Scientist: What surface of the target does this nanobody cover?

Colleague: A patch of helices and loops, part greasy and part polar, toward the C-terminal end of the target, an IrrE N-terminal-like domain-containing protein. All the structures and binding outcomes here come from computation, not measurement.

Scientist: The target sequence is MYHPWRHARDLGLAIEFVNGLRPRGTYAAGLVQIRAGLSQRERRVVLAHEIVHCERGDDGIACSRWHLQKRERAVHLTAARRLLPIEEIIAAQHEPDPAIALWVDDYTLALRMRHLDPHERRQLDLATDEWRIA

The starting nanobody is QVQLQESGGGLVQPGGSLRLSCIASGRTSSLNGMGWFRQVPGKERTFVSGIYLSIGYPYYVNSVKGRFTISRDRAKNTVYLQMNSLKPEDTAVYYCAALDRARERIYWGQGTQVTVSS

Predicted starting complex, target first:
């Protein structure tokens, strides 16, 4: 299982929890800020997202609003792939609330499911055992 | 505890289409999936298509892929099976099934007849 807290430590990131932070998280210059009061699942997702910003070096490239939105989606998908390996999705898909079982939010899971590659789709297609019922 | 009501079966010519519906009522909060099985007299029920309600990923037996489409409406506790390009071998009683993993139970509908004939 991916451990964003361990990954942040290995990158030397500082982490702060900020009351009233308008976005859920921010990244700048080795500092991740996370809105205080988020659940543990939400914090995990936010941190994974900001780690991707750190790795990309997202620090002031002048872009239009359209490019910023495209970048954010690409960043979150990268985080979602780390948070949600296909093997774990297969193991949890039968749960009434798979996002809770996978320790993510519904948006992150939905985004991941919309971006399965052909190999991952094939792995899911073969996971029919629950439908073979005694 | 959970009641399933199918509708939409009937008689259709080869190449035609039908849309089956199944509404779940009762204690539905723990259901993890819904789907369709079919049965020809004298044979076991066989899987046709299923969908996990939360993730929404559809599953199909190979013989119906590309012809049948399963979907769900979570607000209505309803699953649909759009059946296109129907063949005589699709003739069967179609049963809605609901999976309740928490209770280790499978709930079944009463069945709806689908007949594909010239």
């Amino acid at each position: 299982m991916y451990h964003p807290w361990r990954h942040a430590r290995d990158l030397g990131l500082a982490i702060e929890f900020v009351n009233g932070l308008r976005p859920r998280g921010t990244y700048a210059a080795g500092l991740v800020q996370i809105r205080a009061g988020l659940s543990q699942r939400e914090r995990r997702v936010v941190l994974a997202h900001e780690i991707v910003h750190c790795e990309r070096g997202d620090d002031g490239i002048a872009c239009s609003r359209w490019h910023l939105q495209k970048r954010e989606r690409a960043v979150h998908l990268t985080a979602a792939r780390r948070l949600l390996p296909i093997e774990e999705i297969i193991a949890a898909q039968h749960e009434p609330d798979p996002a809770i079982a996978l320790w993510v939010d519904d948006y992150t899971l939905a985004l991941r499911m919309r971006h399965l590659d052909p190999h991952e789709r094939r792995q899911l297609d073969l996971a029919t055992d629950e439908w073979r019922i005694a | 505890q959970v009641q399933l009501q199918e509708s939409g079966g009937g008689l259709v010519q080869p190449g035609g289409s039908l849309r089956l519906s199944c509404i779940a009522s009762g204690r539905t909060s723990s259901l993890n999936g819904m789907g369709w099985f079919r049965q020809v007299p004298g044979k076991e029920r066989t899987f046709v298509s299923g969908i996990y309600l939360s993730i929404g990923y559809p599953y199909y037996v190979n013989s119906v892929k590309g012809r049948f489409t399963i979907s769900r409406d979570r607000a209505k506790n309803t699953v649909y099976l759009q059946m296109n390009s129907l063949k005589p071998e699709d003739t069967a009683v179609y049963y809605c099934a609901a999976l309740d993993r928490a209770r280790e139970r499978i709930y079944w509908g009463q069945g709806t007849q689908v007949t594909v004939s010239s």

Numbering is sequential along each chain, with no antibody scheme. We compare each design with the template, the best so far, beginning with this one. What does Gly35→Arg + Arg101→Lys do, in the binder's CDR1 and CDR3?

Colleague: It is predicted to diminish binding sharply, so the template stays. Gly35 lies at the edge of the target's Trp131, and Arg101 hydrogen-bonds to the target's His94. The variant has no reliable placement. A long arginine may not fit where glycine sits, though either substitution could be responsible.

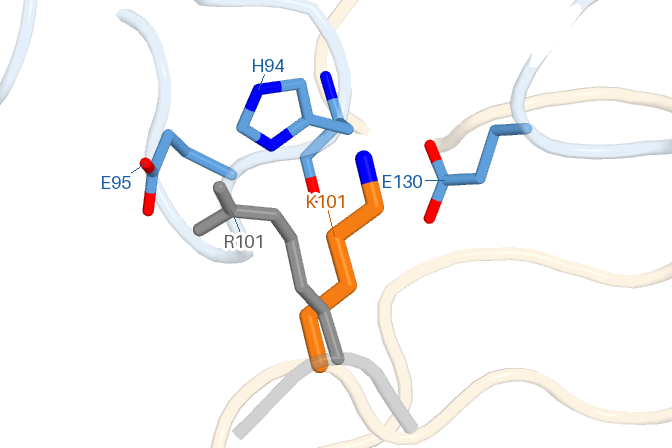
Arg101→Lys overlaid on the template's pose near His94, Glu95 and Glu130, with the old side chain gray, the new one orange and target residues blue. These views use one predicted model apiece and draw its polar contacts as dashes; the text counts only contacts that most of the models share.

Scientist: What about Tyr52→Lys in CDR2 + Arg101→Leu?

Colleague: This is predicted to boost binding, and it becomes the template. Tyr52 lies against the target's Gln93, His94, Glu130 and Trp131, hydrogen-bonding to Glu130. Lys52 forms a salt bridge with that glutamate and a hydrogen bond to Gln93, so a positive charge plausibly suits the spot. Leu101 gives up the hydrogen bond to His94 but rests against it and Glu130.

The pose also shifts: the binder's Ser54 gains hydrogen bonds to the target backbone at Gln93 and Glu95, while its Asn32 loses those to His94 and Glu130. Neither substitution can take sole credit.

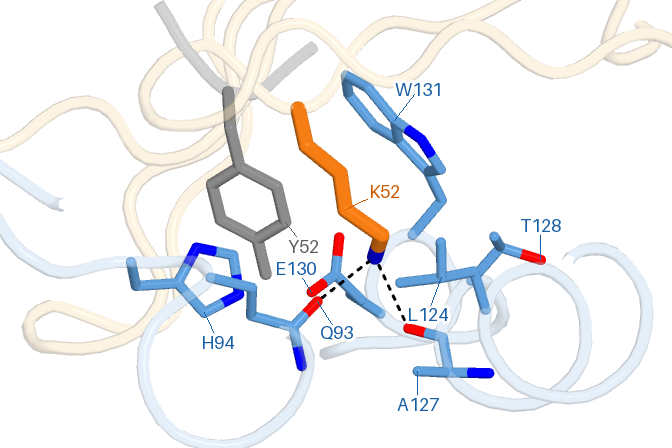
Tyr52→Lys with the target's Gln93, His94, Glu130 and Trp131.

Scientist: And Gly35→Phe + Glu104→Asp, in CDR1 and CDR3?

Colleague: That design is far less likely to bind, by the model, and is set aside. Gly35 only grazes the target's Trp131, as Glu104 does its Ile133, and the variant finds no dependable pose. As with arginine, I suspect crowding at position 35.

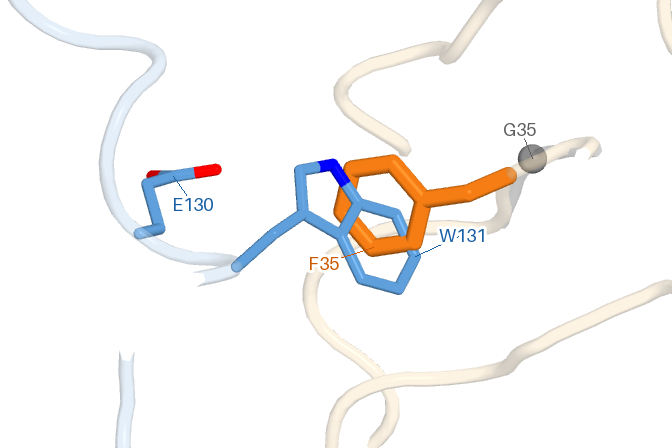
Gly35→Phe overlaid on the template's pose beside the target's Glu130 and Trp131.

Scientist: How does Leu99→Phe + Leu101→His fare, both in CDR3?

Colleague: It is predicted to be strongly deleterious, and we keep both leucines. Leu99 nestles against the target's Glu130, Trp131 and Ile133, and Leu101 against His94 and Glu130. Rigid rings may follow that surface less well, but the variant's placement is too uncertain to tell.

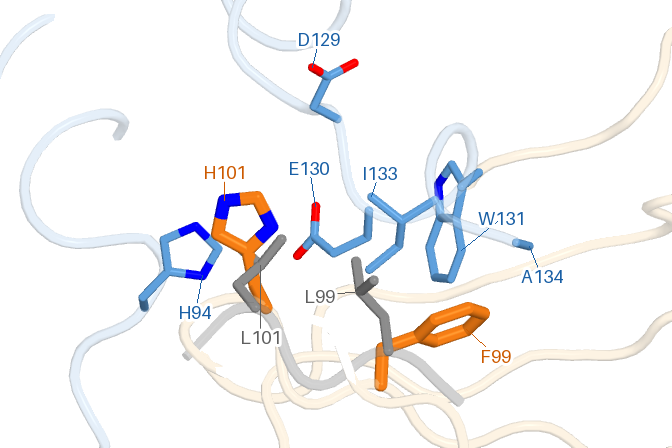
Leu99→Phe + Leu101→His near the target's His94, Glu130, Trp131 and Ile133.

Scientist: What happens with Lys52→Arg + Leu101→Arg?

Colleague: Binding is predicted to diminish greatly, so neither is kept. Lys52 supplies the salt bridge to the target's Glu130, and Leu101 covers its His94. No trustworthy pose emerges, although position 52 stays positive. The starting design accommodates Arg101, so the trouble may lie in Arg52 or in the combination.

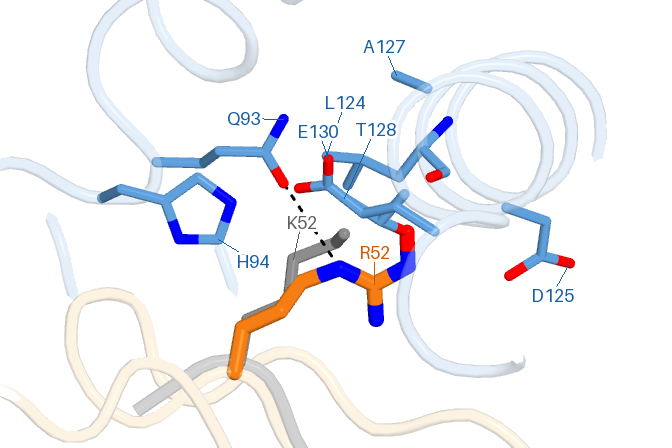
Lys52→Arg with the target's Gln93, His94 and Glu130.

Scientist: And Asp100→Gly + Leu101→Ile, neighbors in CDR3?

Colleague: The pair is predicted to be highly deleterious and is dropped. Asp100 merely brushes the target's Ile133, while Leu101 meets His94 and Glu130. The variant cannot be placed with confidence. Glycine could loosen the loop, or isoleucine's branch near the backbone could spoil its fit.

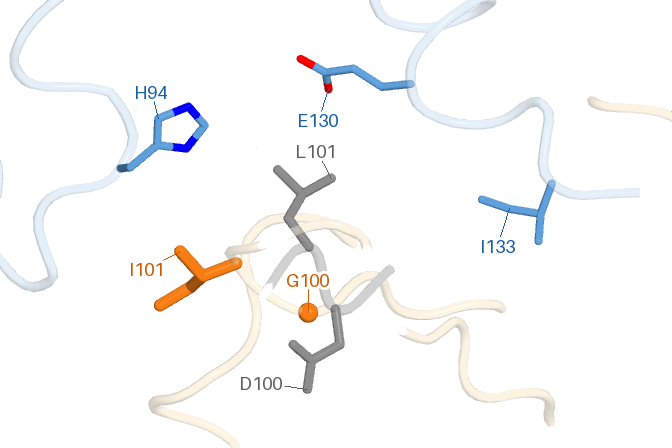
Asp100→Gly + Leu101→Ile near the target's His94, Glu130 and Ile133.

Scientist: What of Met34→Arg in CDR1 + Tyr59→Met in CDR2?

Colleague: It is predicted to be neutral, so the template stands. Either residue at 34 just skims the target's Trp131. Tyr59 contacts Thr128 and Trp131 and hydrogen-bonds to the latter, whereas methionine keeps only Thr128. The binder's framework Arg74 also loses its hydrogen bond to the target's Pro96 backbone. The contacts don't explain why these losses cost so little.

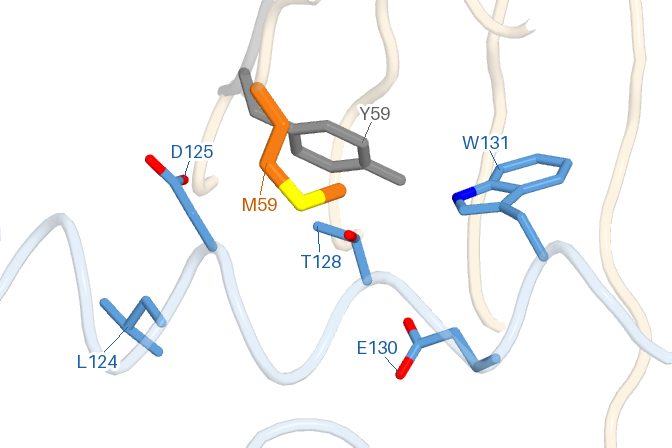
Tyr59→Met with the target's Thr128, Glu130 and Trp131.

Scientist: How about Lys52→Arg + Ser54→Ala, both in CDR2?

Colleague: The model makes this one less likely to bind, and it isn't carried forward. Arg52 retains the links to the target's Gln93 and Glu130, and adds hydrogen bonds to the backbone of Leu124 and Ala127. Ala54 touches His94 and Pro98 but, lacking a hydroxyl, loses serine's bonds to the Gln93 and Glu95 backbone. Arginine's extra contacts don't bring a better prediction, though which substitution hurts is unresolved.

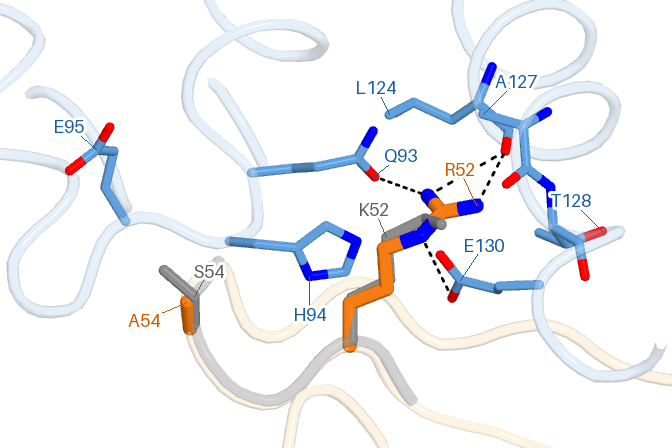
Lys52→Arg + Ser54→Ala among the target's Gln93, Glu95, Leu124, Ala127 and Glu130.

Scientist: And Tyr57→Ser + Tyr59→Phe, in the same loop?

Colleague: A large drop in binding is predicted, so both tyrosines stay. Tyr57 lays its ring against the target's Met113, Leu116 and Leu124, and hydrogen-bonds to Asp125 and the Arg121 backbone. Serine is too short to do all that, and Phe59 lacks the hydroxyl for bonding to Trp131. The variant has no settled pose. Since the design with Met59 holds up, position 57 is the likelier cause.

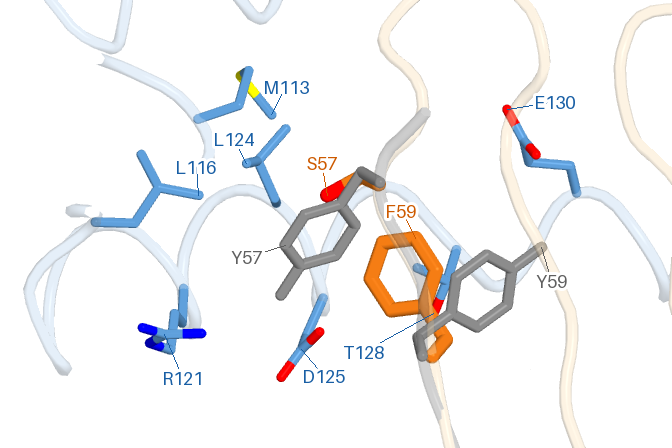
Tyr57→Ser + Tyr59→Phe overlaid on the template's pose near the target's Met113, Leu124, Asp125 and Thr128.

Scientist: What does Tyr57→Val + Ala98→Met in CDR3 give?

Colleague: It is much less likely to bind, by the model, and is discarded. No reliable pose remains. Valine is greasy, but has neither tyrosine's reach toward the target's Met113 and Leu124 nor a hydroxyl for Asp125. Ala98 hardly meets the target's Trp131, and enlarging it may do separate harm.

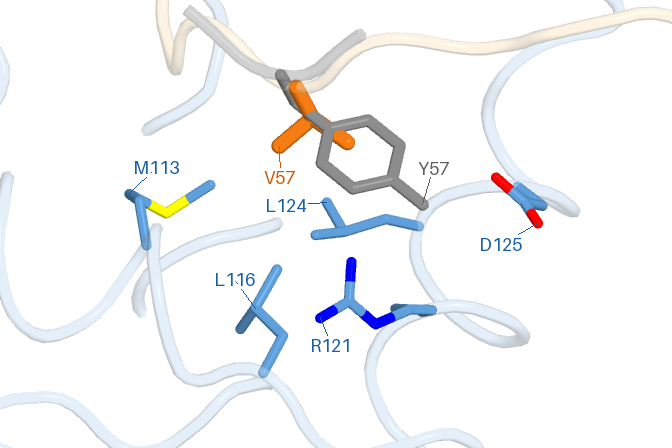
Tyr57→Val overlaid on the template's pose by the target's Met113, Leu116, Arg121, Leu124 and Asp125.

Scientist: And Gly35→Glu + Leu99→Asp?

Colleague: These are predicted to diminish binding severely, leaving the template as it is. The variant's position on the target is uncertain. Losing Leu99 removes a hydrophobic partner for the target's Trp131 and Ile133, and both new carboxylates would sit near its Glu130, which probably repels them. Position 35 also gains bulk again.

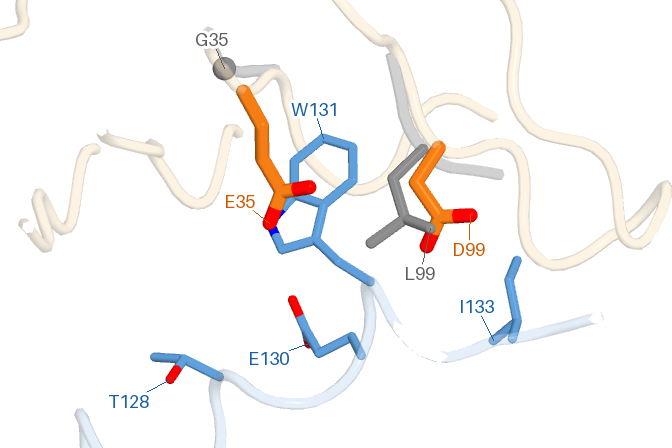
Gly35→Glu + Leu99→Asp overlaid on the template's pose near the target's Glu130, Trp131 and Ile133.

Scientist: What about Asn32→Ser in CDR1 + Ser54→Gly?

Colleague: This design is predicted to boost binding greatly and becomes the template. Ser32 touches the target's His94 just as asparagine does. Gly54 gives up serine's backbone hydrogen bonds and only skims Glu95, Pro96 and Pro98, so new contacts at these positions don't explain the gain. Perhaps glycine lets CDR2 turn more comfortably beside that target loop, but Ser32 may contribute too.

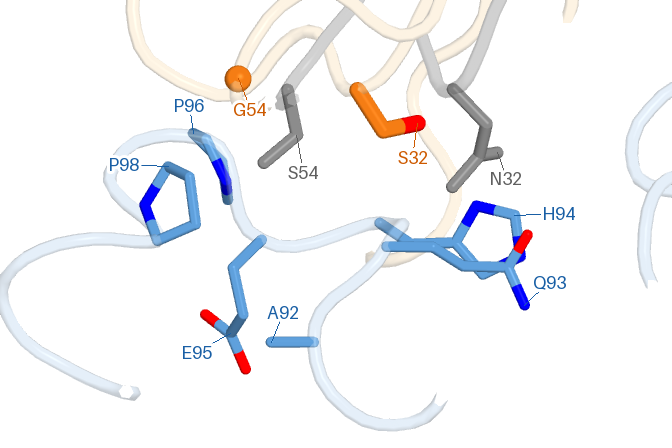
Asn32→Ser + Ser54→Gly along the target's Gln93, His94, Glu95, Pro96 and Pro98.

Scientist: How does Leu31→Ile in CDR1 + Leu99→Phe do?

Colleague: It is predicted to be deleterious, and we pass over it. Ile31 loses leucine's faint contact with the target's Pro96. Phe99 keeps Glu130 and Trp131 but loses Ile133. Elsewhere, the binder's Tyr59 trades its hydrogen bonds to Glu130 and Trp131 for one to the Leu124 backbone, and its Ala97 leaves Trp131. Despite new contacts with the target's Ile89 and Ala134, the ring may unsettle the fit around the tryptophan.

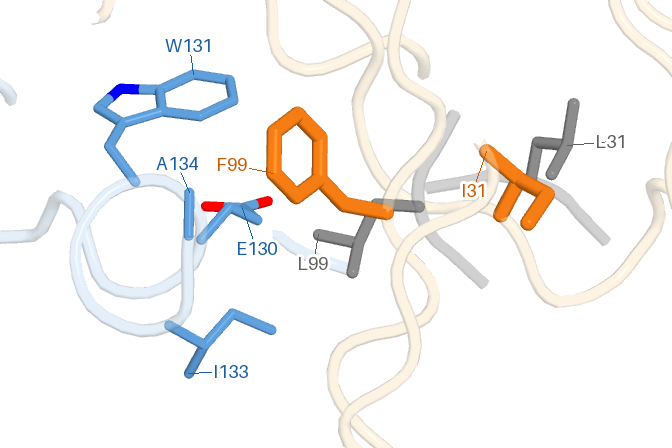
Leu31→Ile + Leu99→Phe, with the target's Glu130, Trp131, Ile133 and Ala134.

Scientist: And Tyr59→Trp + Leu101→Phe?

Colleague: Binding is predicted to diminish, so the template is unchanged. Trp59 still covers the target's Thr128 and Trp131, without tyrosine's hydrogen bonds to Glu130 and Trp131. Phe101 keeps His94 but exchanges Ile133 for Glu130, and the binder's Leu99 loses Ile133 too. Given the neutral prediction with Met59, the loosened contact with Ile133 may matter more than the hydroxyl.

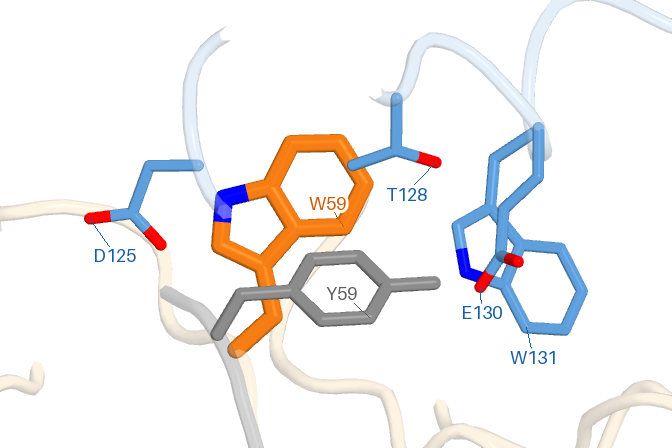
Tyr59→Trp with the target's Asp125, Thr128, Glu130 and Trp131.

Scientist: What comes of Gly33→Trp + Ala97→Met, in CDR1 and CDR3?

Colleague: The model finds it far less likely to bind, and neither is adopted. Gly33 borders the target's Trp131 and Ala97 sits directly against it. The variant has no convincing pose, possibly because larger side chains fill the space that tryptophan needs.

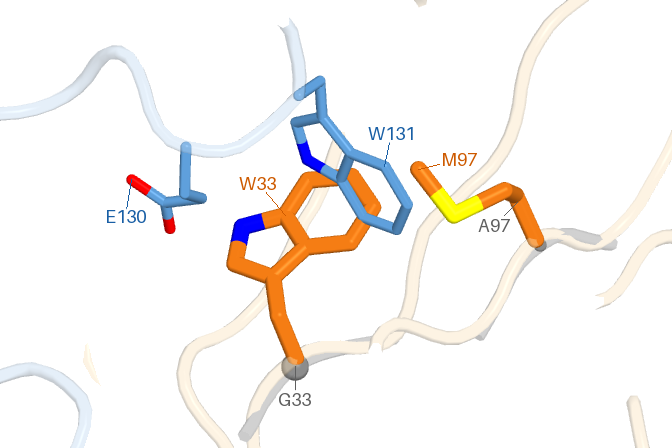
Gly33→Trp + Ala97→Met overlaid on the template's pose beside the target's Glu130 and Trp131.

Scientist: And Ala98→Tyr + Leu99→Ile?

Colleague: They are predicted to be very deleterious and are left behind. Ile99 meets the same target residues as leucine, while Tyr98 loses alanine's light touch on Trp131. The binder's framework Phe37 slips from Trp131 to Ala134, and its Lys52 loses a hydrogen bond to the target's Thr128. This suggests that a change in CDR3 can displace contacts across the interface.

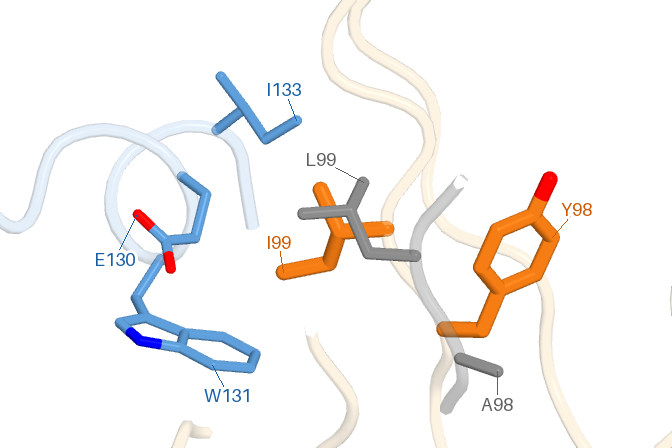
Ala98→Tyr + Leu99→Ile near the target's Glu130, Trp131 and Ile133.

Scientist: What about Met34→Ile + Gly54→Val?

Colleague: The prediction is for greatly diminished binding, so the template holds. Met34 is marginal to the target's Trp131, Gly54 lies close by Glu95, Pro96 and Pro98, and the variant cannot be reliably placed. Branched valine could strain the CDR2 turn or crowd that target loop. Ile34 might instead disturb the nanobody's own core.

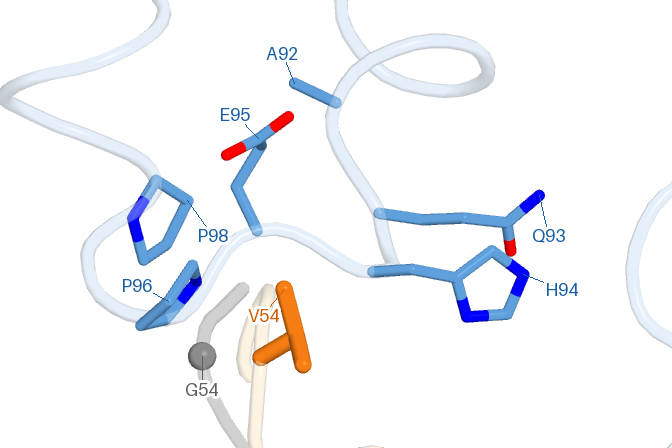
Gly54→Val beside the target's His94, Glu95, Pro96 and Pro98.

Scientist: And Pro58→Gly in CDR2 + Asp100→Val?

Colleague: This is predicted to be beneficial and becomes the template. Pro58 has no lasting target contact, and Gly58 only brushes the target's Arg121. Position 100 makes no steady contact either way, while the binder's Ser32 and Leu101 lose the target's His94 and Ile133, respectively. The contacts don't explain the gain. Glycine might free the backbone between Tyr57 and Tyr59, or removing a negative charge might help near an acidic surface.

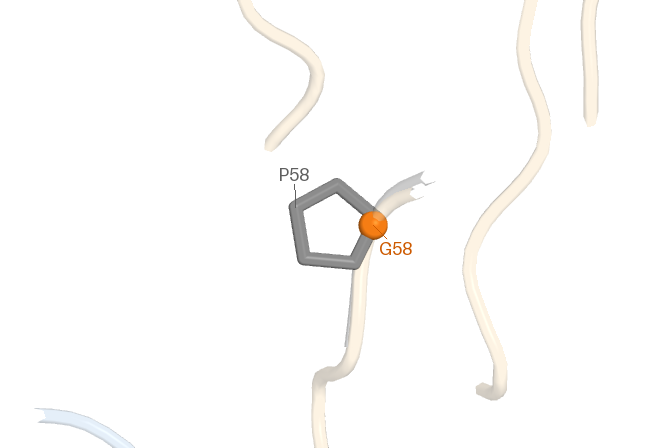
Pro58→Gly, with no target residue close enough to be drawn.

Scientist: Which design is best overall?

Colleague: That one, carrying Asn32→Ser + Tyr52→Lys + Ser54→Gly + Pro58→Gly + Asp100→Val + Arg101→Leu. By the model it is far more likely to bind than the starting nanobody, and its interface is confidently predicted.

Its sequence is QVQLQESGGGLVQPGGSLRLSCIASGRTSSLSGMGWFRQVPGKERTFVSGIKLGIGYGYYVNSVKGRFTISRDRAKNTVYLQMNSLKPEDTAVYYCAALVLARERIYWGQGTQVTVSS

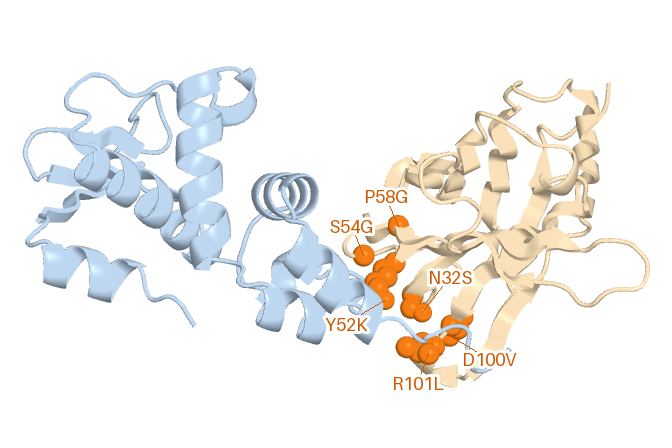
The whole final complex, with the target pale blue, the binder pale orange and side chains that differ from the start as orange spheres.

Scientist: So what does this target want from a binder?

Colleague: The predictions favor a hydrophobic cradle for the target's Trp131, made from the binder's Phe37, Phe47, Tyr59, Ala97, Leu99 and Ile106, with room left by Gly33, Gly35 and Ala98. They favor tyrosine at binder position 57, its ring against the target's Met113, Leu116 and Leu124 and its hydroxyl within reach of Asp125. Beside it, the binder's Ile55 covers the target's Pro98 and Met113.

For the polar part, the best designs offer Lys52 to the target's Glu130, Gln93 and Thr128, and set Leu101 against its His94. Glycine is favored at binder positions 54 and 58, perhaps for loop shape, while position 59 shows some tolerance.

The predictions count against bulk at binder positions 33, 35, 97 and 98, short side chains at 57, arginine at 52, valine at 54, and rings or an acid in place of the leucines at 99 and 101. Every substitution comes paired with another, so each of these preferences is an inference.